Side-chain edits in a minibinder against a bacterial clan AA aspartic protease

The target is a bacterial clan AA aspartic protease, or possibly one domain of it. Its site consists mostly of strands, where exposed hydrophobic side chains lie among acidic and basic ones.

Target sequence: MFLKGHITEDLEPILNDLFILGKSGSKLPLHAILDTGFNGELALPMKLKSSSQLSPLGVKSFELANGQIVQQEIFLATLLIDKKRFPVEATLTHSTTALIGMELIRNRVSIFNLKTNKISVR

Starting design, a 69-residue minibinder with two helices: GKDFFEAFAEIYDPEELKRLLKSFADHIEELERMKEENDDPEFNEYMEARIERYKEIYAYLLEEYKKKR

The predicted pose of the binder on its target:
Amino acid sequence: MFLKGHITEDLEPILNDLFILGKSGSKLPLHAILDTGFNGELALPMKLKSSSQLSPLGVKSFELANGQIVQQEIFLATLLIDKKRFPVEATLTHSTTALIGMELIRNRVSIFNLKTNKISVR
Amino acid sequence: GKDFFEAFAEIYDPEELKRLLKSFADHIEELERMKEENDDPEFNEYMEARIERYKEIYAYLLEEYKKKR
Repeated sequence: MFLKGHITEDLEPILNDLFILGKSGSKLPLHAILDTGFNGELALPMKLKSSSQLSPLGVKSFELANGQIVQQEIFLATLLIDKKRFPVEATLTHSTTALIGMELIRNRVSIFNLKTNKISVR
Repeated sequence: GKDFFEAFAEIYDPEELKRLLKSFADHIEELERMKEENDDPEFNEYMEARIERYKEIYAYLLEEYKKKR
């Protein structure tokens, strides 16, 4: 089992017990949605940038729905999942909610069970 | 979508490419060490895929650096 979560009454697929590694070796809790509309690995809330252990990787270009191209910084970060360290690529978001995207769950089986309100990624 | 890490070579000067090459080399080394320190098959499979991706990016950036220095 890689990731576990639940679906809220507002149909938000929230991941349980997800943390990011902090600068002092601390673990910082993430309020994160498993978002099939996000093609990256992690979108990290801006408020956590200064406290997270991040290593710059460069700049990535994104095309918005209106055709505009924007550039975003990319970092190497570390997710803590079931006490294991998973290096991930992170972009920043202005939202207070983190996103876990399709690239992180590539080659895995993901189940959204709306009868039981459980999410699993194997 | 195309891999925009490969697009870095088009926007760089050689000193920026050199720093990026060192960054990827350092990250690959750290990931190899983390894999060696863990005997969990699922974790090792994840790390192998990421190391392979970063080695491919490194090789591409190195070729672009050689063309422009």

At the outset, the binder's first helix rests on target Leu76 and Pro87, its second meets Phe86, Pro87, Glu41 and Glu89, and its N-terminal loop lies along Leu57 to Lys60. All structures and effects on binding described here come from computation rather than experiment. Each candidate is made from, and compared with, the working design, meaning the best one so far.

1. With isoleucine in place of Met34 and lysine in place of Arg53, the candidate ranks about the same. Ile34 gives up methionine's packing against target Pro87 and only grazes Arg85, while Lys53 preserves the positive charge and the salt bridge to target Glu89. Neither edit is kept.

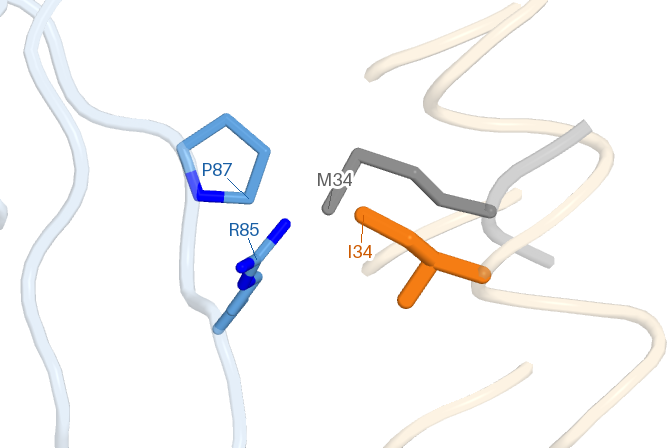
Isoleucine in place of Met34 near target Arg85 and Pro87, with the old side chain gray, the new one orange and target residues blue. Each close-up shows one of several predicted models, with close polar atoms joined by dashes; the description keeps to bonds found in a majority of the models.

2. Tyrosine in place of His27, alanine in place of Phe43 and glutamine in place of Arg50 are together predicted to diminish binding, and are set aside. His27 and Phe43 lie against target Leu76 and Phe86, respectively, and Arg50 pairs with Glu41 and Glu89. The candidate cannot be placed reliably, so lost packing and charge are only plausible causes.

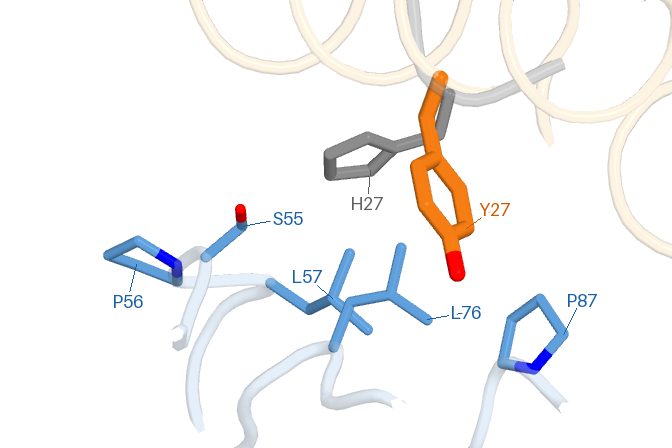
Tyrosine in place of His27, overlaid on the earlier pose, near target Leu57, Leu76 and Pro87.

3. A candidate with methionine in place of Gly1, arginine in place of Lys2 and valine in place of His27 ranks far better and becomes the working design. The two terminal positions make no lasting target contact before or after. Val27, in the first helix, meets target Leu76 as histidine does, and a small nonpolar group may suit that leucine better, although its share is not isolated. Elsewhere, binder Tyr46 gains a hydrogen bond to Glu41 and Tyr54 settles against Leu57, while Asp40 loses its salt bridge to target Lys84.

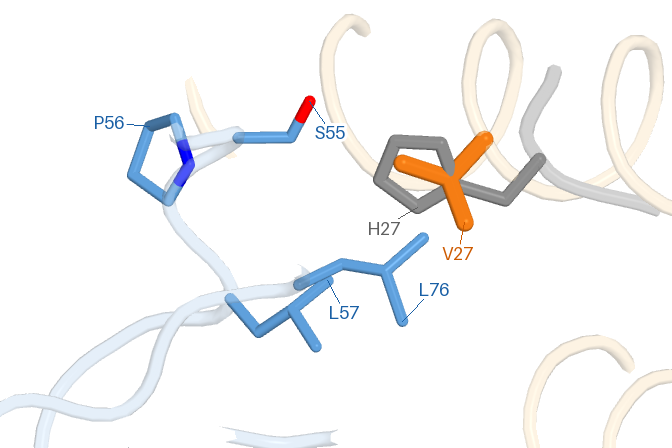
Valine in place of His27, with target Ser55, Pro56, Leu57 and Leu76.

4. For glutamate in place of Phe24 and glutamine in place of Arg53, the predicted effect is strongly negative, and both are dropped. No dependable pose emerges. The edits presumably put a charge where the first helix's Phe24 covers target Leu57, and remove one that the second helix offers to target Glu89.

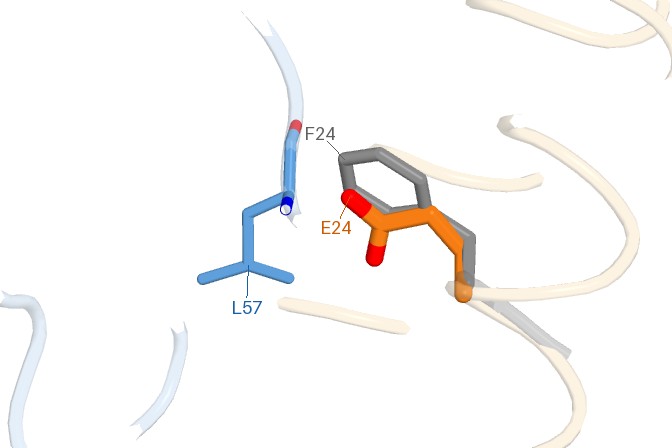
Glutamate in place of Phe24, beside target Leu57.

5. Glutamate in place of Ile11 and phenylalanine in place of Leu31 make the candidate much less likely to bind, by the model, and the working design stands. Loop position 11 loses its faint contact with target Val59 and Gln71. Phe31 still covers target Leu76 and Pro87, but binder Leu20 leaves Leu57 and Ser23 loses its hydrogen bond to the Pro56 backbone. The larger ring may displace the first helix.

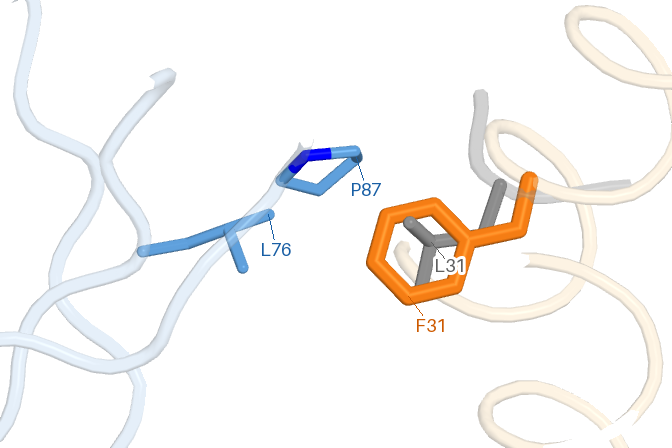
Phenylalanine in place of Leu31, with target Leu76 and Pro87.

6. Tyrosine in place of Phe4, combined with proline in place of Phe24, ranks far worse and is discarded. The original rings lie against target Lys60 and Leu57, respectively, and the new contacts are too uncertain to describe. Proline lacks a backbone amide hydrogen and may distort the first helix where it meets the target.

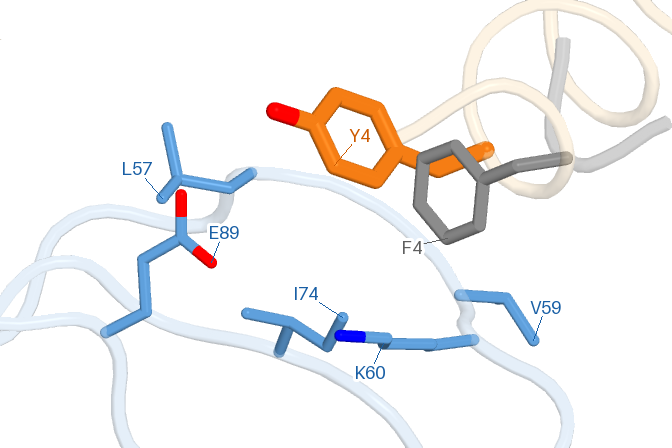
Tyrosine in place of Phe4, with target Leu57, Val59 and Lys60.

7. Serine in place of Leu31 and methionine in place of Phe43 are predicted to be harmful, so neither is retained. Small, polar Ser31 scarcely reaches target Leu76 and Pro87. Met43 keeps target Phe86 and adds Phe2, but leaves Pro87. Thinner coverage of that proline may contribute, as may the loss of binder Arg50's salt bridge to Glu89.

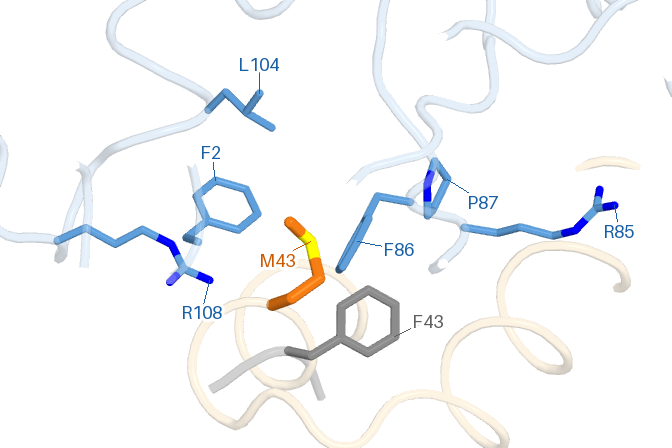
Methionine in place of Phe43, near target Phe2, Phe86 and Pro87.

8. With alanine in place of Met47 and leucine in place of Arg50, the candidate ranks worse and is left behind. Ala47 no longer reaches target Pro87, and Leu50 only brushes Pro87 and Glu89, with no charge to pair with either target glutamate. The second helix thus loses both packing and salt bridges, and either loss could matter.

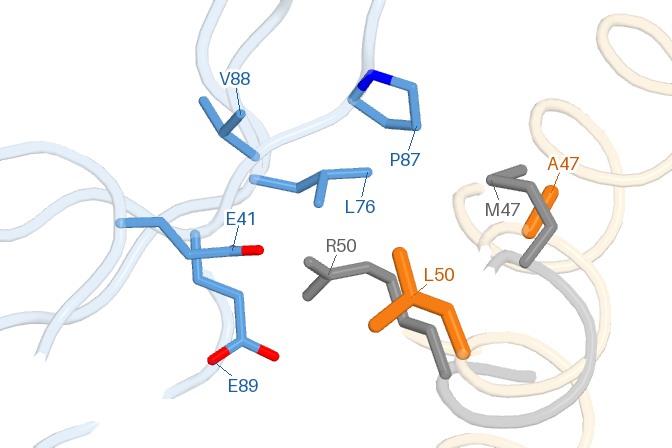
Leucine in place of Arg50 and alanine in place of Met47, near target Glu41, Pro87 and Glu89.

9. The predicted effect of leucine in place of Phe4 and glutamine in place of Phe24 is negative, leaving the working design unchanged. Position 4 moves from target Lys60 to Ser61 and Ile69. Gln24 trades packing against target Leu57 for a hydrogen bond to its backbone, which may be a poor substitute for the ring's nonpolar surface.

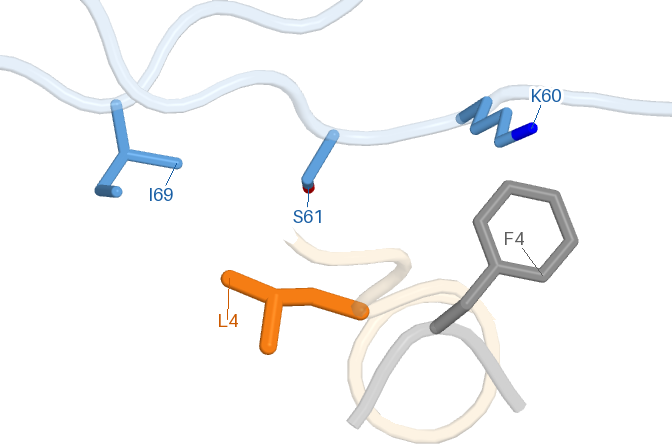
Leucine in place of Phe4, with target Lys60, Ser61 and Ile69.

10. Alanine in place of both Leu31 and Met47, with arginine in place of Tyr54, is predicted to diminish binding sharply and is not adopted. The candidate has no trustworthy pose. The alanines probably uncover target Pro87, while arginine replaces a residue that both lies against target Leu57 and hydrogen-bonds to Glu89.

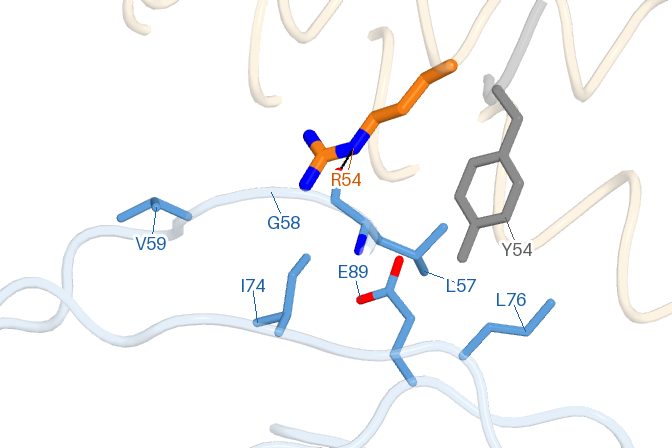
Arginine in place of Tyr54, near target Leu57, Ile74 and Glu89.

11. Threonine in place of Val27 and glutamate in place of Tyr54 give a candidate that ranks far worse and goes no further. Its placement is unresolved. Threonine resembles valine in shape but would bring a hydroxyl to target Leu76, and Glu54 would face a like charge in target Glu89.

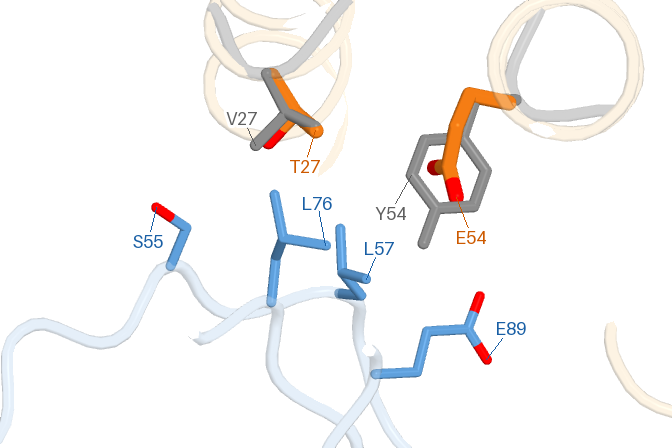
Glutamate in place of Tyr54 and threonine in place of Val27, overlaid on the earlier pose, near target Leu57, Leu76 and Glu89.

12. Tryptophan in place of Glu42 and lysine in place of Arg50 are predicted to boost binding, and both enter the working design. Early in the second helix, Glu42 hardly reaches target Arg108, whereas the broad indole spreads over target Phe2, Phe86 and Arg108, and Trp42 hydrogen-bonds to the Arg106 backbone. Lys50 keeps the salt bridge to target Glu41 but not that to Glu89. The added packing plausibly outweighs this loss, though the edits are not assessed separately.

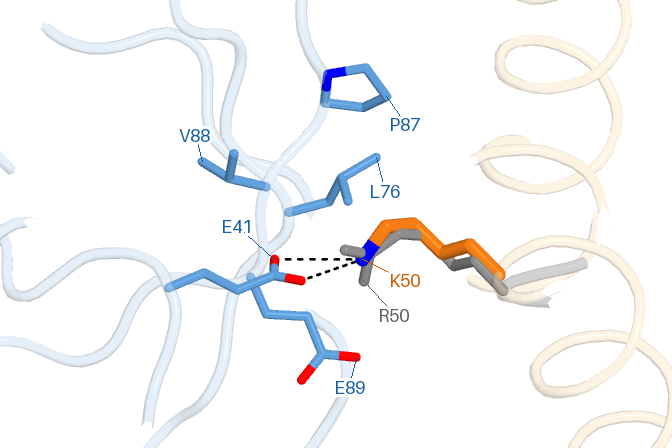
Lysine in place of Arg50, near target Glu41, Pro87 and Glu89.

13. With tyrosine in place of Phe24 and leucine in place of Phe43, the candidate is more likely to bind, by the model, and is carried forward. Tyr24 retains the packing against target Leu57 and adds a hydrogen bond to its backbone, a combination that may help. Leu43 holds target Phe86 but leaves Pro87, which binder Tyr46 now covers. Salt bridges also return from binder Asp40 to Lys84 and from Arg53 to Glu89, while Trp42 loses its hydrogen bond.

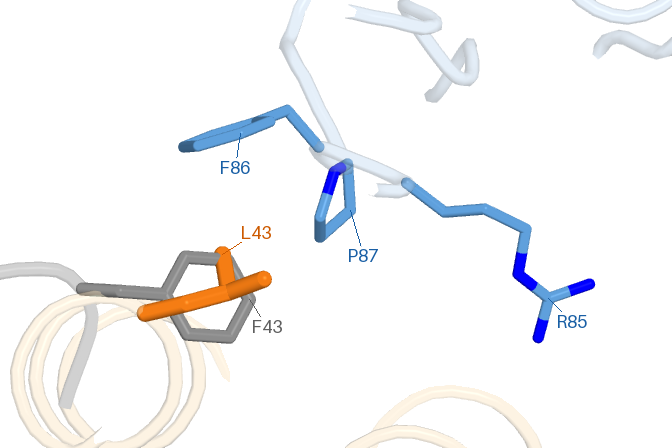
Leucine in place of Phe43, with target Arg85, Phe86 and Pro87.

14. Phenylalanine in place of Ser23 and tyrosine in place of Trp42 are predicted to be very harmful, and neither is kept. Phe23 still touches target Pro56 but loses serine's hydrogen bond to its backbone. Tyr42 retains target Arg108 without reaching Phe86. Binder Leu20 and Tyr54 also come away from Leu57, suggesting a disturbance beyond the edited positions.

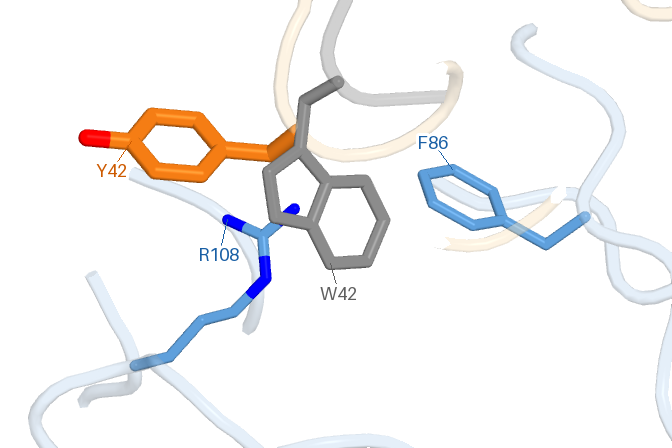
Tyrosine in place of Trp42, with target Phe86 and Arg108.

15. A candidate carrying leucine in place of Phe4, glycine in place of Ala9 and lysine in place of Tyr24 ranks worse and is set aside. Phe4 by now has no stable target contact, whereas Leu4 forms a backbone hydrogen bond with target Ser61 and also meets Phe62, Glu63 and Ile69. Position 9 stays unengaged, and Lys24 keeps both kinds of contact with target Leu57. Although binder Ser23 loses its packing against Pro56, the contacts do not readily explain the result.

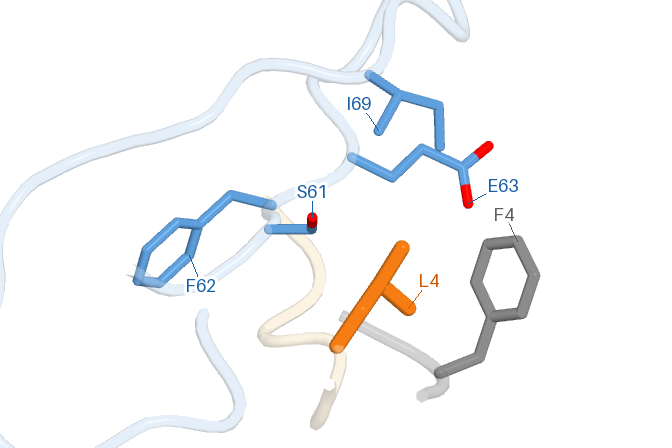
Leucine in place of Phe4, with the earlier binder overlaid on the new pose, near target Ser61, Phe62, Glu63 and Ile69.

16. Glycine in place of Phe4 and alanine in place of Lys67 are predicted to be harmless but bring no gain, so the working design stays. Gly4 merely skims target Lys60, and position 67, at the end of the second helix, remains out of steady contact. Neither original side chain holds the target, which probably explains the tolerance.

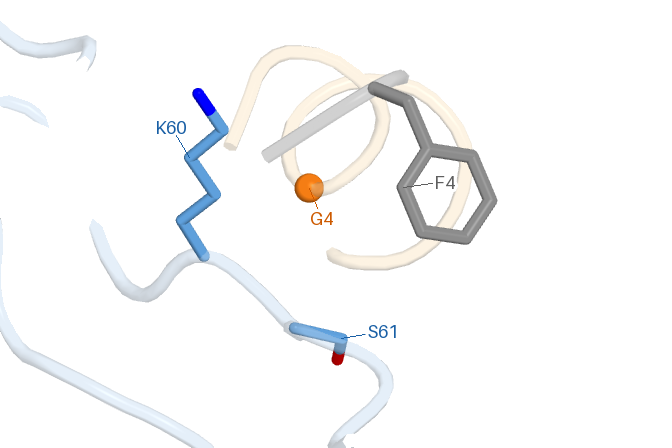
Glycine in place of Phe4, with the earlier binder overlaid on the new pose, near target Lys60 and Ser61.

The best design overall is candidate 13, which ranks far better than the start and has a confidently predicted interface. Its edited residues are Met1, Arg2, Tyr24, Val27, Trp42, Leu43 and Lys50.

Final sequence: MRDFFEAFAEIYDPEELKRLLKSYADVIEELERMKEENDDPWLNEYMEAKIERYKEIYAYLLEEYKKKR

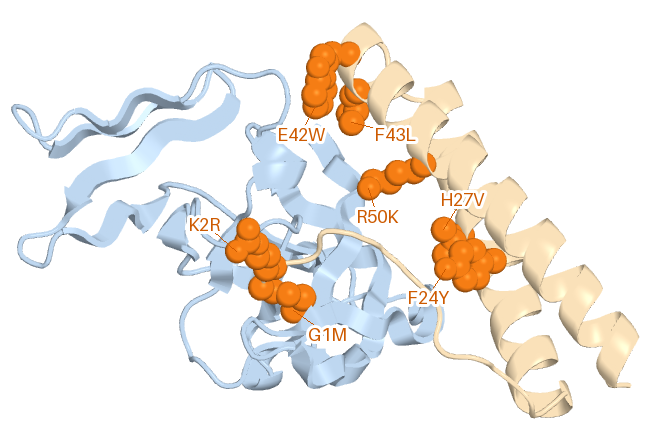
The final complex, with the target pale blue, the binder pale orange and side chains that differ from the start as orange spheres.

The predictions favor closely fitted hydrophobic coverage of target Leu57, Leu76, Phe86 and Pro87, although preferences at single positions are inferred from combined edits. On the binder's first helix, this means aliphatic Leu20, compact Val27 and medium-sized Leu31, with Ser23 and aromatic Tyr24 hydrogen-bonding to the target backbone. On the second, it means a broad ring at 42 and leucine at 43 against Phe86, Met47 against Pro87, and tyrosines at 46 and 54 that pack while hydrogen-bonding to Glu41 and Glu89. Positive side chains at binder positions 50 and 53 complement those glutamates, and acidic Glu37 and Asp40 pair with target Arg85 and Lys84.

Extra contacts from the N-terminal loop bring no consistent predicted benefit. The model disfavors candidates that put a charge or proline at binder position 24, bring bulky rings to 23, 27 or 31, shrink 31 or 47, neutralize 50 or 53, or exchange Tyr54 for a charged residue.